# Residue replacements in a 72-residue minibinder against a TNT 1-94 Pol polyprotein segment

## The target surface and the starting design

The surface covered by this minibinder is a largely nonpolar patch on several target helices, edged by basic residues and a polar loop. The target is the Retrovirus-related Pol polyprotein from transposon TNT 1-94, from Dendrobium catenatum; the sequence shown may be one domain of it. Structures and binding effects alike are computed here, not measured.

Target sequence: MPEEENAKKFLSQIADRFIDSKKVKTSTILSKLVSIRYKDKGEIREYIMKMSNLVTRLRALKLELSNNILVHLVLISLPAQFSPFKISYNTQKEKWSLNVLISQCVQGEERLK

Starting design: SELERRLRRLPITDPRDRIIKNLMIELAEAVERGNEEAIFIFVVLARRARSPELRREAIRLYEEFVERFARQ

Predicted complex (target, then binder):
Amino acid sequence: MPEEENAKKFLSQIADRFIDSKKVKTSTILSKLVSIRYKDKGEIREYIMKMSNLVTRLRALKLELSNNILVHLVLISLPAQFSPFKISYNTQKEKWSLNVLISQCVQGEERLK
Amino acid sequence: SELERRLRRLPITDPRDRIIKNLMIELAEAVERGNEEAIFIFVVLARRARSPELRREAIRLYEEFVERFARQ
Repeated sequence: MPEEENAKKFLSQIADRFIDSKKVKTSTILSKLVSIRYKDKGEIREYIMKMSNLVTRLRALKLELSNNILVHLVLISLPAQFSPFKISYNTQKEKWSLNVLISQCVQGEERLK
Repeated sequence: SELERRLRRLPITDPRDRIIKNLMIELAEAVERGNEEAIFIFVVLARRARSPELRREAIRLYEEFVERFARQ
């Protein structure tokens, strides 16, 4: 669509600004954070800690992402069989700590097996 | 904020898209606070929305963010 092509060109111009700054490292970490997916290989605890480490590295680079953003990023990175778990998350109102997220994901994975 | 209110009004029923919507709200607030790098995350996630209503609103917000950044 023409609007998407114009937006891509404009975002490329914005990215060029960030390439000329000390934020190239930040862009690399951000790209990984949004692209990473859990593929049911290895422990989900280790996967979540990997994503948490990326957020910690961003904080050291002066980009603060809230814990709630991390929780949502983890949830959308889970494969489709986690849909009932996502429904359960959507029906409750409490913001989760990292420990609660891990515990809930471990429980959710066990129920699916 | 106005962006938060616009996103909250969307009648999103898909469980994954509800999580994406809430994430987009948090990212839009971060952009409003001057965290321009949140635009990068917002763009990537907005394109992953499956609900037509959410995608359309996300595209509008994306264009507004881009224009705000261009004025600075």

The target's Leu30, Val34, Ile69, Leu73 and Ile76 supply much of the nonpolar surface. Its His72, Lys86, Tyr89 and Asn90 lie toward one side, Arg37 adds positive charge, and Lys62 to Ser66 form a loop.

The binder meets this patch with two helices. On helix 2, Ile19 and Leu23 lie against the nonpolar residues, Glu26 hydrogen-bonds to the target's Asn68, and Arg16 sits near the like-charged Arg37 and Lys86. On helix 3, Phe40, Ile41, Val44 and Leu45 continue the nonpolar contact, while Arg48 hydrogen-bonds to the backbone of the target's Val34. Each mutant below is compared with the parent sequence, meaning the best design so far.

## Y62F

The Y62F mutant has much weaker predicted binding than the parent sequence, so Tyr62 stays. This residue is on binder helix 4 and has no lasting contact with the target. The replacement removes only a hydroxyl group, yet the mutant's placement on the target is too uncertain for its contacts to be read. The contacts therefore give no explanation for the loss.

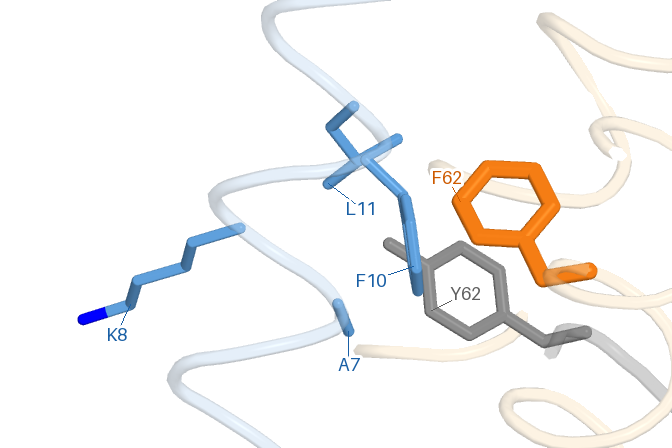
Close-up of Y62F, with the old side chain gray, the new one orange and the target's Ala7, Lys8, Phe10 and Leu11 blue. Each close-up shows one of several predicted models, with close polar atoms joined by dashes; the text counts only contacts that most of the models share.

## I41M

With I41M, on binder helix 3, predicted binding is weaker, and Ile41 is retained. Ile41 rests on the target's Leu30, Val34 and Leu65. Met41 keeps the first two and exchanges Leu65 for Leu73. Both side chains are nonpolar and touch a similar amount of surface, so the contacts do not account for the decline.

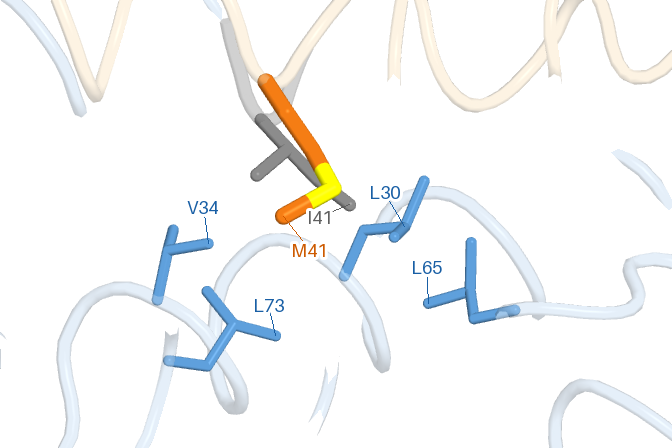
Close-up of I41M with the target's Leu30, Val34, Leu65 and Leu73.

## V44K

Replacing Val44 through V44K gives weaker predicted binding, and the parent sequence is unchanged. Val44, on binder helix 3, lies against the target's Val34. Lys44 instead contacts the target's Ser31 and hydrogen-bonds to it. Nearby, binder Arg48 gains a hydrogen bond to the backbone of the target's Ile76, but binder Phe40 loses Leu30 and binder Ile19 loses Tyr89. A likely reason for the decline is that a charged side chain gives up nonpolar contact that the new hydrogen bonds do not repay.

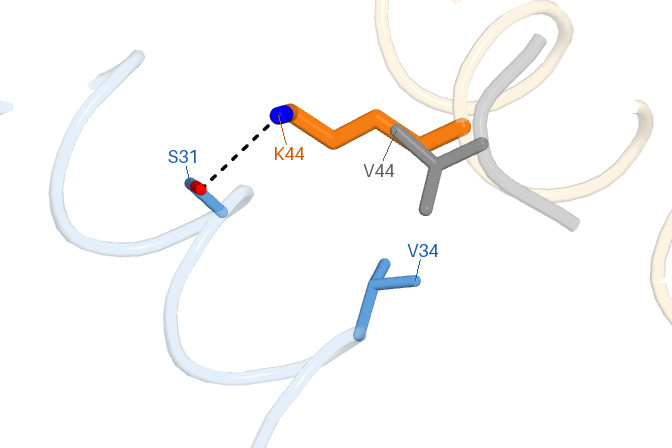
Close-up of V44K with the target's Ser31 and Val34.

## L23N

For the L23N mutant, predicted binding is much weaker; Leu23 remains in the parent sequence. Leu23 is on binder helix 2 and sits against the target's Ile69, His72 and Leu73. The mutant has no reliable placement, so the contacts of Asn23 cannot be described. The loss plausibly reflects a polar side chain being a poor substitute for leucine on a mostly nonpolar surface.

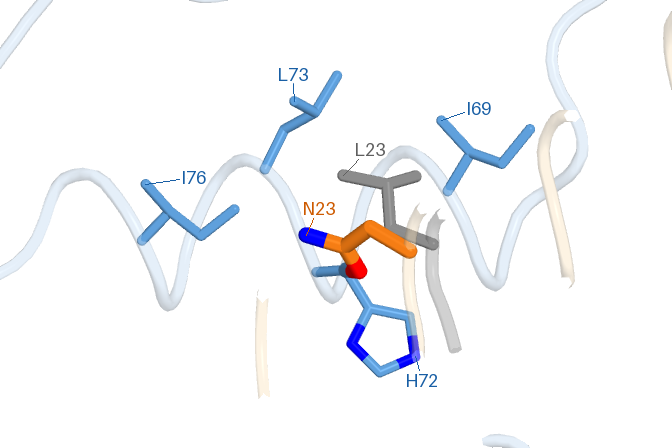
Close-up of L23N with the target's Ile69, His72, Leu73 and Ile76.

## R16Q with N35D

The double mutant R16Q and N35D shows much stronger predicted binding, and both replacements are carried forward. Arg16, on binder helix 2, is close to the target's positively charged Arg37 and Lys86. Gln16 hydrogen-bonds to Lys86 and to the backbone of the target's Ile76, and also lies against Ile76. Asn35, in the loop between binder helices 2 and 3, only grazes the target's Leu63 and Glu64, and Asp35 has no lasting contact.

Removing like charge near the target's basic residues may well help, and Gln16 has the clearer new contacts. Still, the two replacements arrive together, so this mutant alone cannot divide the gain between them.

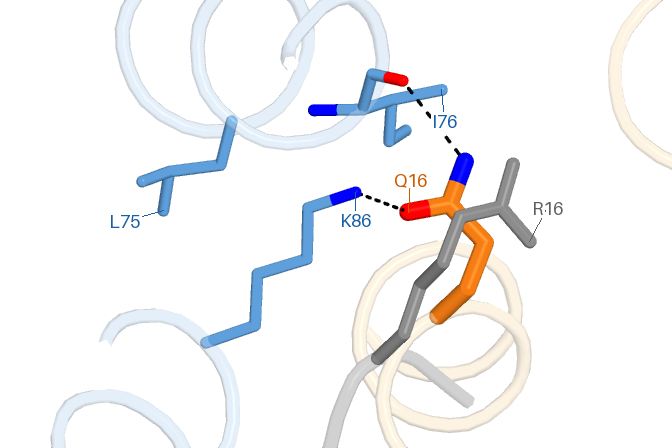
Close-up of R16Q with the target's Leu75, Ile76 and Lys86.

## R18K with R48L

Combining R18K and R48L makes predicted binding much weaker, so both arginines stay. Arg18, on binder helix 2, lies against the target's Asn90, a contact that Lys18 does not hold. Arg48, on binder helix 3, hydrogen-bonds to the backbone of the target's Val34, whereas Leu48 rests on the target's Ser31. Binder Glu37, Phe40 and Ile41 each lose a contact as well. Leucine cannot replace the hydrogen bond of Arg48, which may contribute, but the pair leaves the two effects unseparated.

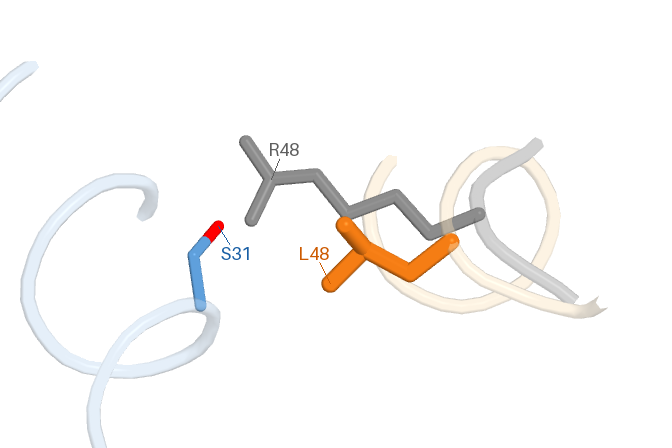
Close-up of R48L with the target's Ser31, the old binder laid onto the new pose.

## E26D with P52F

Predicted binding is weaker in the mutant carrying E26D and P52F, and neither replacement is kept. Asp26, on binder helix 2, preserves the hydrogen bond that Glu26 makes to the target's Asn68. On binder helix 4, Pro52 has slight contact with the target's Glu4, while Phe52 lies against both Glu3 and Glu4. A nonpolar aromatic ring beside two acidic residues may be a poor match, although this mutant cannot say which replacement is responsible.

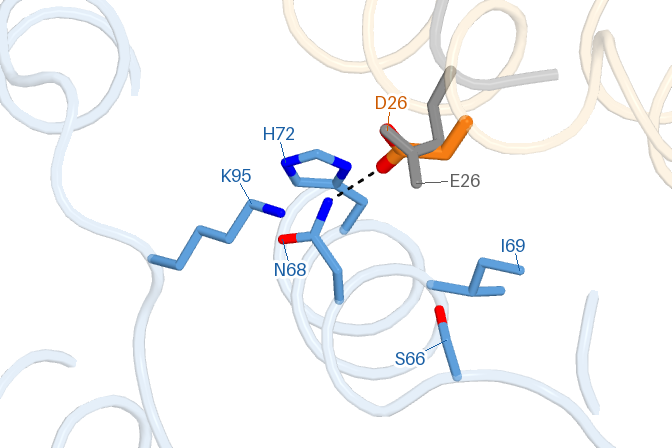
Close-up of E26D with the target's Ser66, Asn68, Ile69, His72 and Lys95.

## P15E with F40K

P15E and F40K together give much weaker predicted binding, leaving the parent sequence as it was. At the start of binder helix 2, Glu15 keeps Pro15's contact with the target's Ile87 and its backbone hydrogen bond to Asn90, and adds a side-chain hydrogen bond to Asn90. On binder helix 3, Phe40 covers the target's Phe18, Leu30 and Ser31; Lys40 moves to Ile14 and hydrogen-bonds to Ser27. Binder Arg55 also loses its salt bridge with the target's Glu4. The loss of aromatic, nonpolar contact at position 40 is a plausible cause, but the pairing prevents a firm assignment.

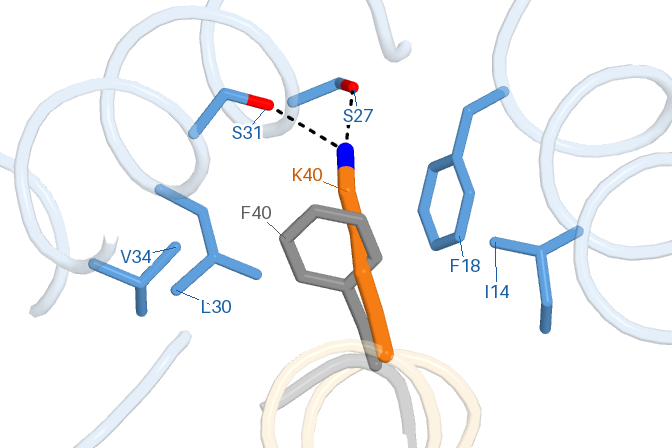
Close-up of F40K with the target's Ile14, Phe18, Ser27, Leu30, Ser31 and Val34.

## E26D alone

Tested by itself, E26D leaves predicted binding about the same, and Glu26 stays in the parent sequence. Asp26 retains the hydrogen bond to the target's Asn68 and adds one to His72. Elsewhere, binder Ile19 gains contact with the target's Tyr89 while binder Ile20 loses Ile76. Both side chains are acidic, which probably explains why they are interchangeable here. Because this mutant and the E26D and P52F pair share a parent sequence, the pair's weaker result points to P52F.

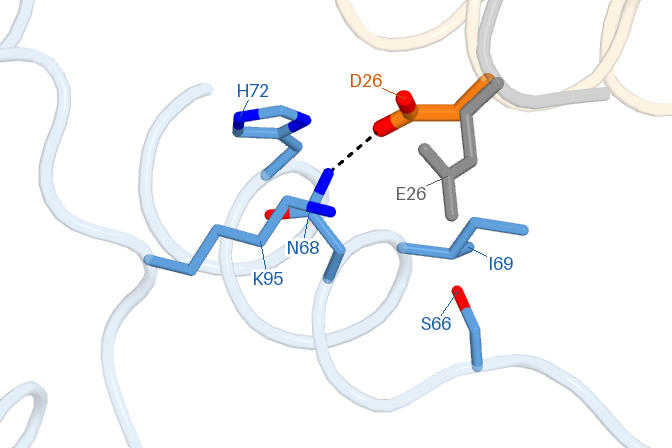
Close-up of E26D, tested alone, with the target's Ser66, Asn68, Ile69, His72 and Lys95.

## I41M again

In the parent sequence that now holds Gln16 and Asp35, I41M gives stronger predicted binding, and Met41 is carried forward. Both Ile41 and Met41 lie against the target's Leu30 and Val34. Two neighboring contacts even disappear: binder Ile20 with the target's Ile76, and binder Phe40 with Phe18. The listed contacts do not explain the gain. Since the same replacement weakens predicted binding in the starting design, its effect depends on the surrounding sequence.

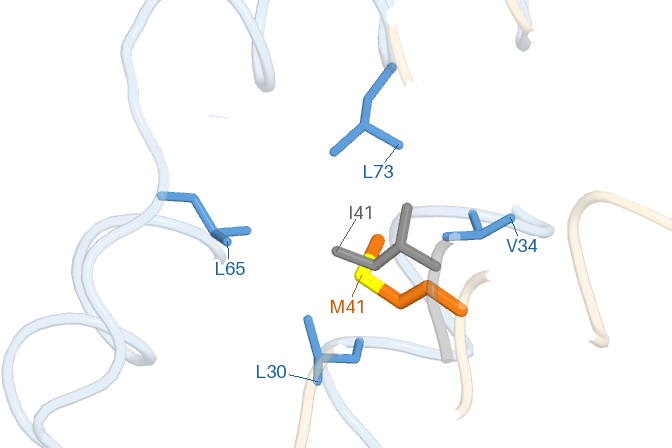
Close-up of I41M in the later parent sequence with the target's Leu30, Val34, Leu65 and Leu73.

## E26W with E37D

The E26W and E37D mutant has much weaker predicted binding, and both glutamates remain. Glu26 hydrogen-bonds to the target's Asn68 and touches Asn68 and Ile69; Trp26 keeps only the contact with Asn68. On binder helix 3, Glu37 rests on the target's Leu30 and Leu63, while the shorter Asp37 has just a slight contact with Leu63. Both positions lose contact, so the decline cannot be assigned to either one.

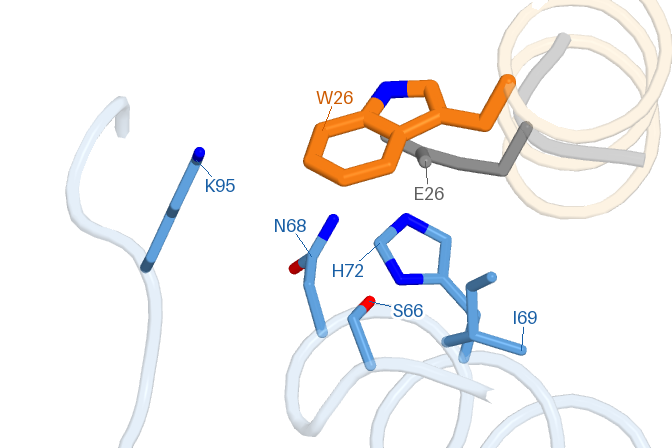
Close-up of E26W with the target's Ser66, Asn68, Ile69, His72 and Lys95.

## Q16L

A single replacement, Q16L, makes predicted binding much weaker, and Gln16 stays. Gln16 hydrogen-bonds to the target's Lys86 and to the backbone of Ile76. Leu16 cannot form side-chain hydrogen bonds, and the mutant's position on the target is not confidently modelled. Loss of polarity is the likely reason, which suggests that Gln16 offers more than the mere absence of arginine's charge.

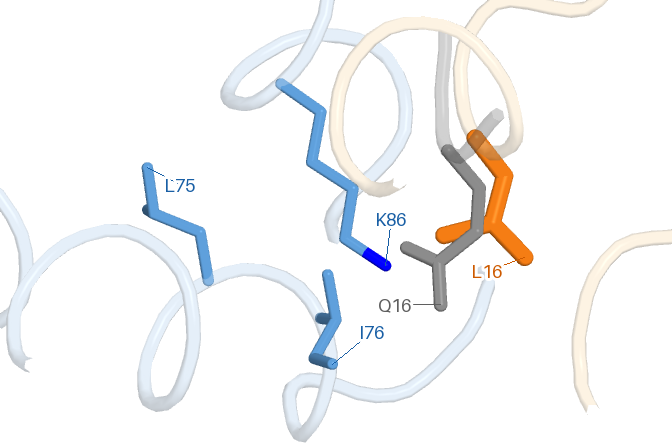
Close-up of Q16L with the target's Leu75, Ile76 and Lys86, the variant laid onto the earlier design's pose.

## R18Y with M41F

For the pair R18Y and M41F, predicted binding is about the same, so the parent sequence keeps Arg18 and Met41. Tyr18 preserves the contact with the target's Asn90. Phe41 stays on the target's Leu30, gives up Val34, and reaches Leu33, Leu65 and Leu73. Binder Pro15, Ile19 and Ile20 also gain contacts with the target's Lys86, Tyr89 and Ile76, respectively. This wider contact brings no predicted benefit, and opposing effects of the two replacements cannot be ruled out.

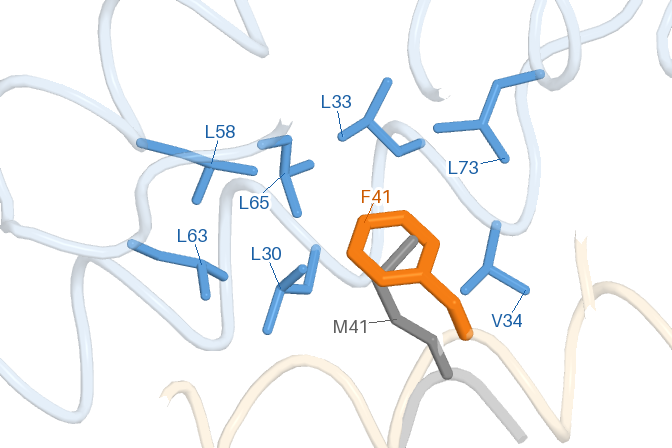
Close-up of M41F with the target's Leu30, Leu33, Val34, Leu58, Leu63, Leu65 and Leu73.

## L45V

L45V yields weaker predicted binding, and Leu45 is retained on binder helix 3. In the parent sequence, Leu45 lies firmly against the target's Val34. Val45 makes only light contact with Val34 and Leu73, and binder Met41 loses Val34 too. The likeliest reason is size: valine is also nonpolar, but it is shorter and fills less of the space beside the target.

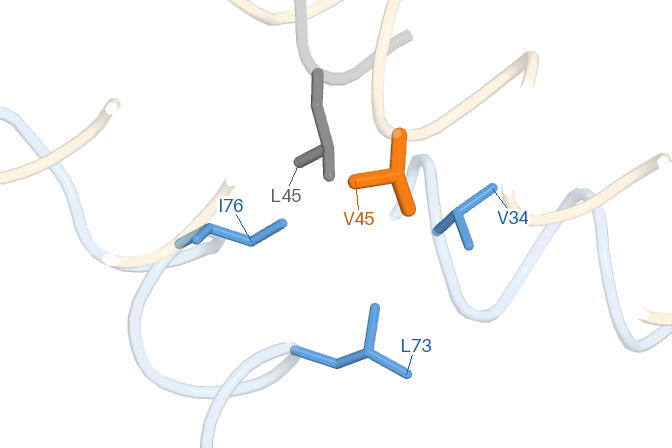
Close-up of L45V with the target's Val34, Leu73 and Ile76.

## D35N

The D35N mutant has stronger predicted binding, and Asn35 is carried forward, restoring the starting residue in the binder's loop. Asp35 has no lasting target contact. Asn35 rests on the target's Leu63 and Glu64, and its side chain hydrogen-bonds to the backbone of Glu64. Binder Ile19 and Met41 also gain contacts with the target's Tyr89 and Leu73. Asparagine plausibly suits this site because it is polar without placing negative charge near the acidic Glu64.

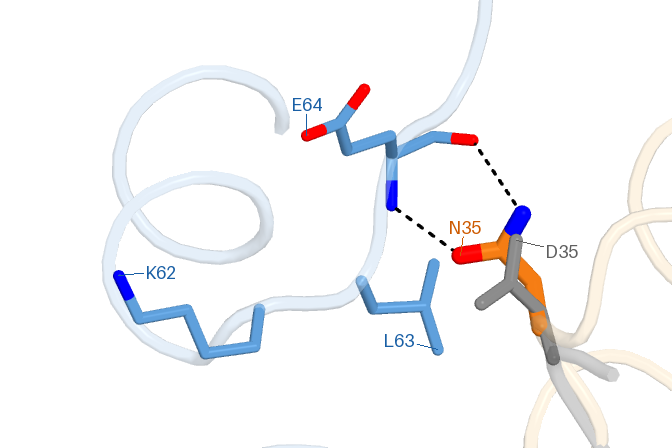
Close-up of D35N with the target's Lys62, Leu63 and Glu64.

## R48Y

When R48Y is introduced, predicted binding becomes much weaker, and Arg48 stays. Arg48 hydrogen-bonds to the backbone of the target's Val34 and Ile76, despite lying near the like-charged Arg37. Tyr48 lies against Val34 but makes neither hydrogen bond. The modelled binder also shifts, and Arg18, Ile19 and Glu26 each lose a target contact. Losing the arginine's hydrogen bonds is the probable cause, with its benefit apparently outweighing the nearby like charge.

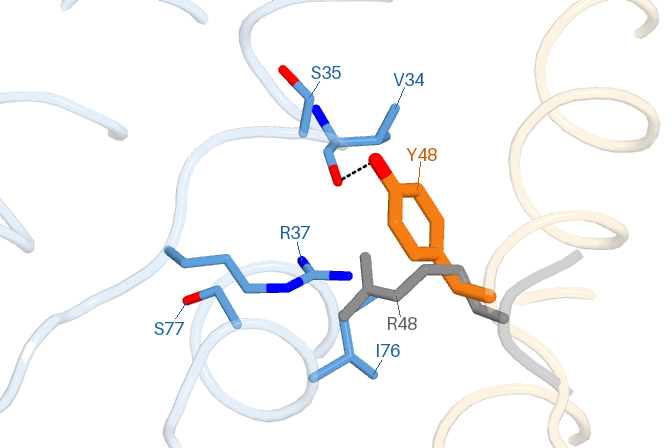
Close-up of R48Y with the target's Val34, Ser35, Arg37, Ile76 and Ser77.

## L23F with M41S

The L23F and M41S pair produces much weaker predicted binding, and neither replacement is adopted. Phe23 keeps the target's Ile69 and Leu73, loses His72, and gains Val34 and Ile76. Ser41 holds only Leu30 of the three residues that Met41 contacts, losing Val34 and Leu73. Binder Asn35 also loses its hydrogen bond to the backbone of the target's Glu64. Small, polar serine is a plausible weak point on this nonpolar surface, but the contribution of Phe23 remains unknown.

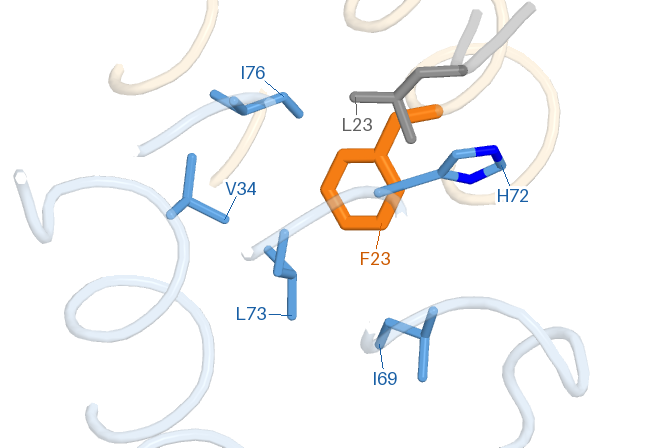
Close-up of L23F with the target's Val34, Ile69, His72, Leu73 and Ile76.

## I19N

Predicted binding is much weaker with I19N, and Ile19 is kept. This binder helix 2 residue spans the target's His72, Leu75, Ile76, Lys86 and Tyr89. Asn19 leaves the mutant without a dependable placement, so its contacts are unknown. The probable reason is the exchange of a nonpolar side chain for a polar one at a broad, largely nonpolar contact.

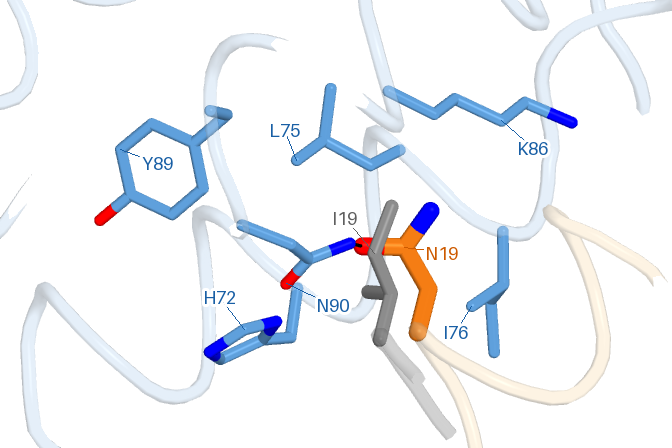
Close-up of I19N with the target's His72, Leu75, Ile76, Lys86, Tyr89 and Asn90.

## I19A with L27M

I19A combined with L27M also has much weaker predicted binding, and the parent sequence stands. Ile19 makes the broad contact described above, while Leu27, farther along binder helix 2, lies against the target's Ile69. The mutant cannot be placed confidently, so neither new side chain has readable contacts. Alanine's small size may leave the Ile19 site underfilled, but the effect of Met27 is not isolated.

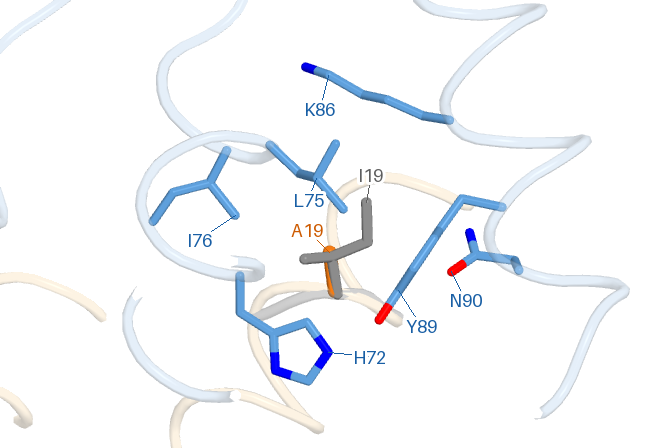
Close-up of I19A with the target's His72, Leu75, Ile76, Lys86, Tyr89 and Asn90, the variant laid onto the earlier design's pose.

## The final design

The best design is the D35N mutant, whose predicted binding is much stronger than that of the starting design. It differs from the start only by R16Q and I41M, since position 35 has returned to asparagine.

Final design: SELERRLRRLPITDPQDRIIKNLMIELAEAVERGNEEAIFMFVVLARRARSPELRREAIRLYEEFVERFARQ

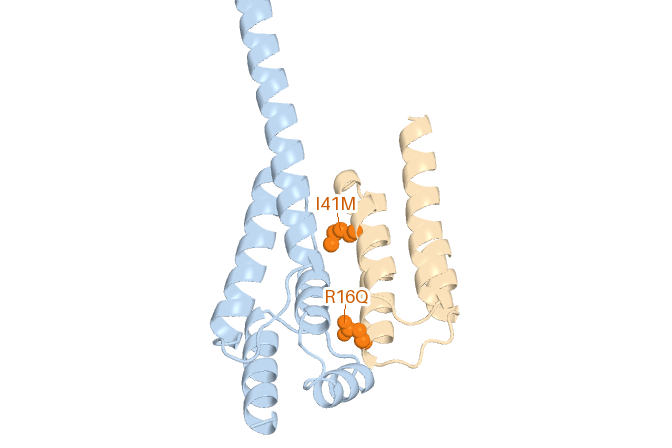
The whole final complex, with the target pale blue, the binder pale orange and side chains that differ from the start shown as orange spheres.

## What this target wants from a binder

The predictions favor a nonpolar core on the binder flanked by well-placed polar side chains. At position 19, isoleucine covers the target's His72, Leu75, Ile76, Lys86 and Tyr89; asparagine fails there, and alanine fails in a pair. Leucine suits position 23, where asparagine fails, while phenylalanine is tested only beside M41S. Valine at 44 and leucine at 45 are favored over lysine and the shorter valine, respectively. Phenylalanine at 40 looks useful, but its only replacement comes with P15E.

Position 16 calls for a neutral side chain that can hydrogen-bond. Glutamine is strongly favored over leucine. The final design also differs from the first I41M mutant only by R16Q, and the two fall on opposite sides of the starting design, which supports glutamine over arginine too. Arginine is nevertheless favored at 48, where its hydrogen bonds to the target's backbone appear to matter more than the neighboring Arg37. Positive charge near this target is therefore best judged by the contacts it makes.

Asparagine is preferred to aspartate at position 35, beside the target's Glu64. At 26, either acidic residue serves, while tryptophan appears only in a weaker pair. Methionine at 41 helps in the later sequence but not in the starting one, so it is worth retesting whenever its surroundings change. Tyr62 also merits keeping, although its contacts do not show why. The main things to avoid are polar or undersized side chains in the nonpolar core, and replacements that give up hydrogen bonds at positions 16 and 48.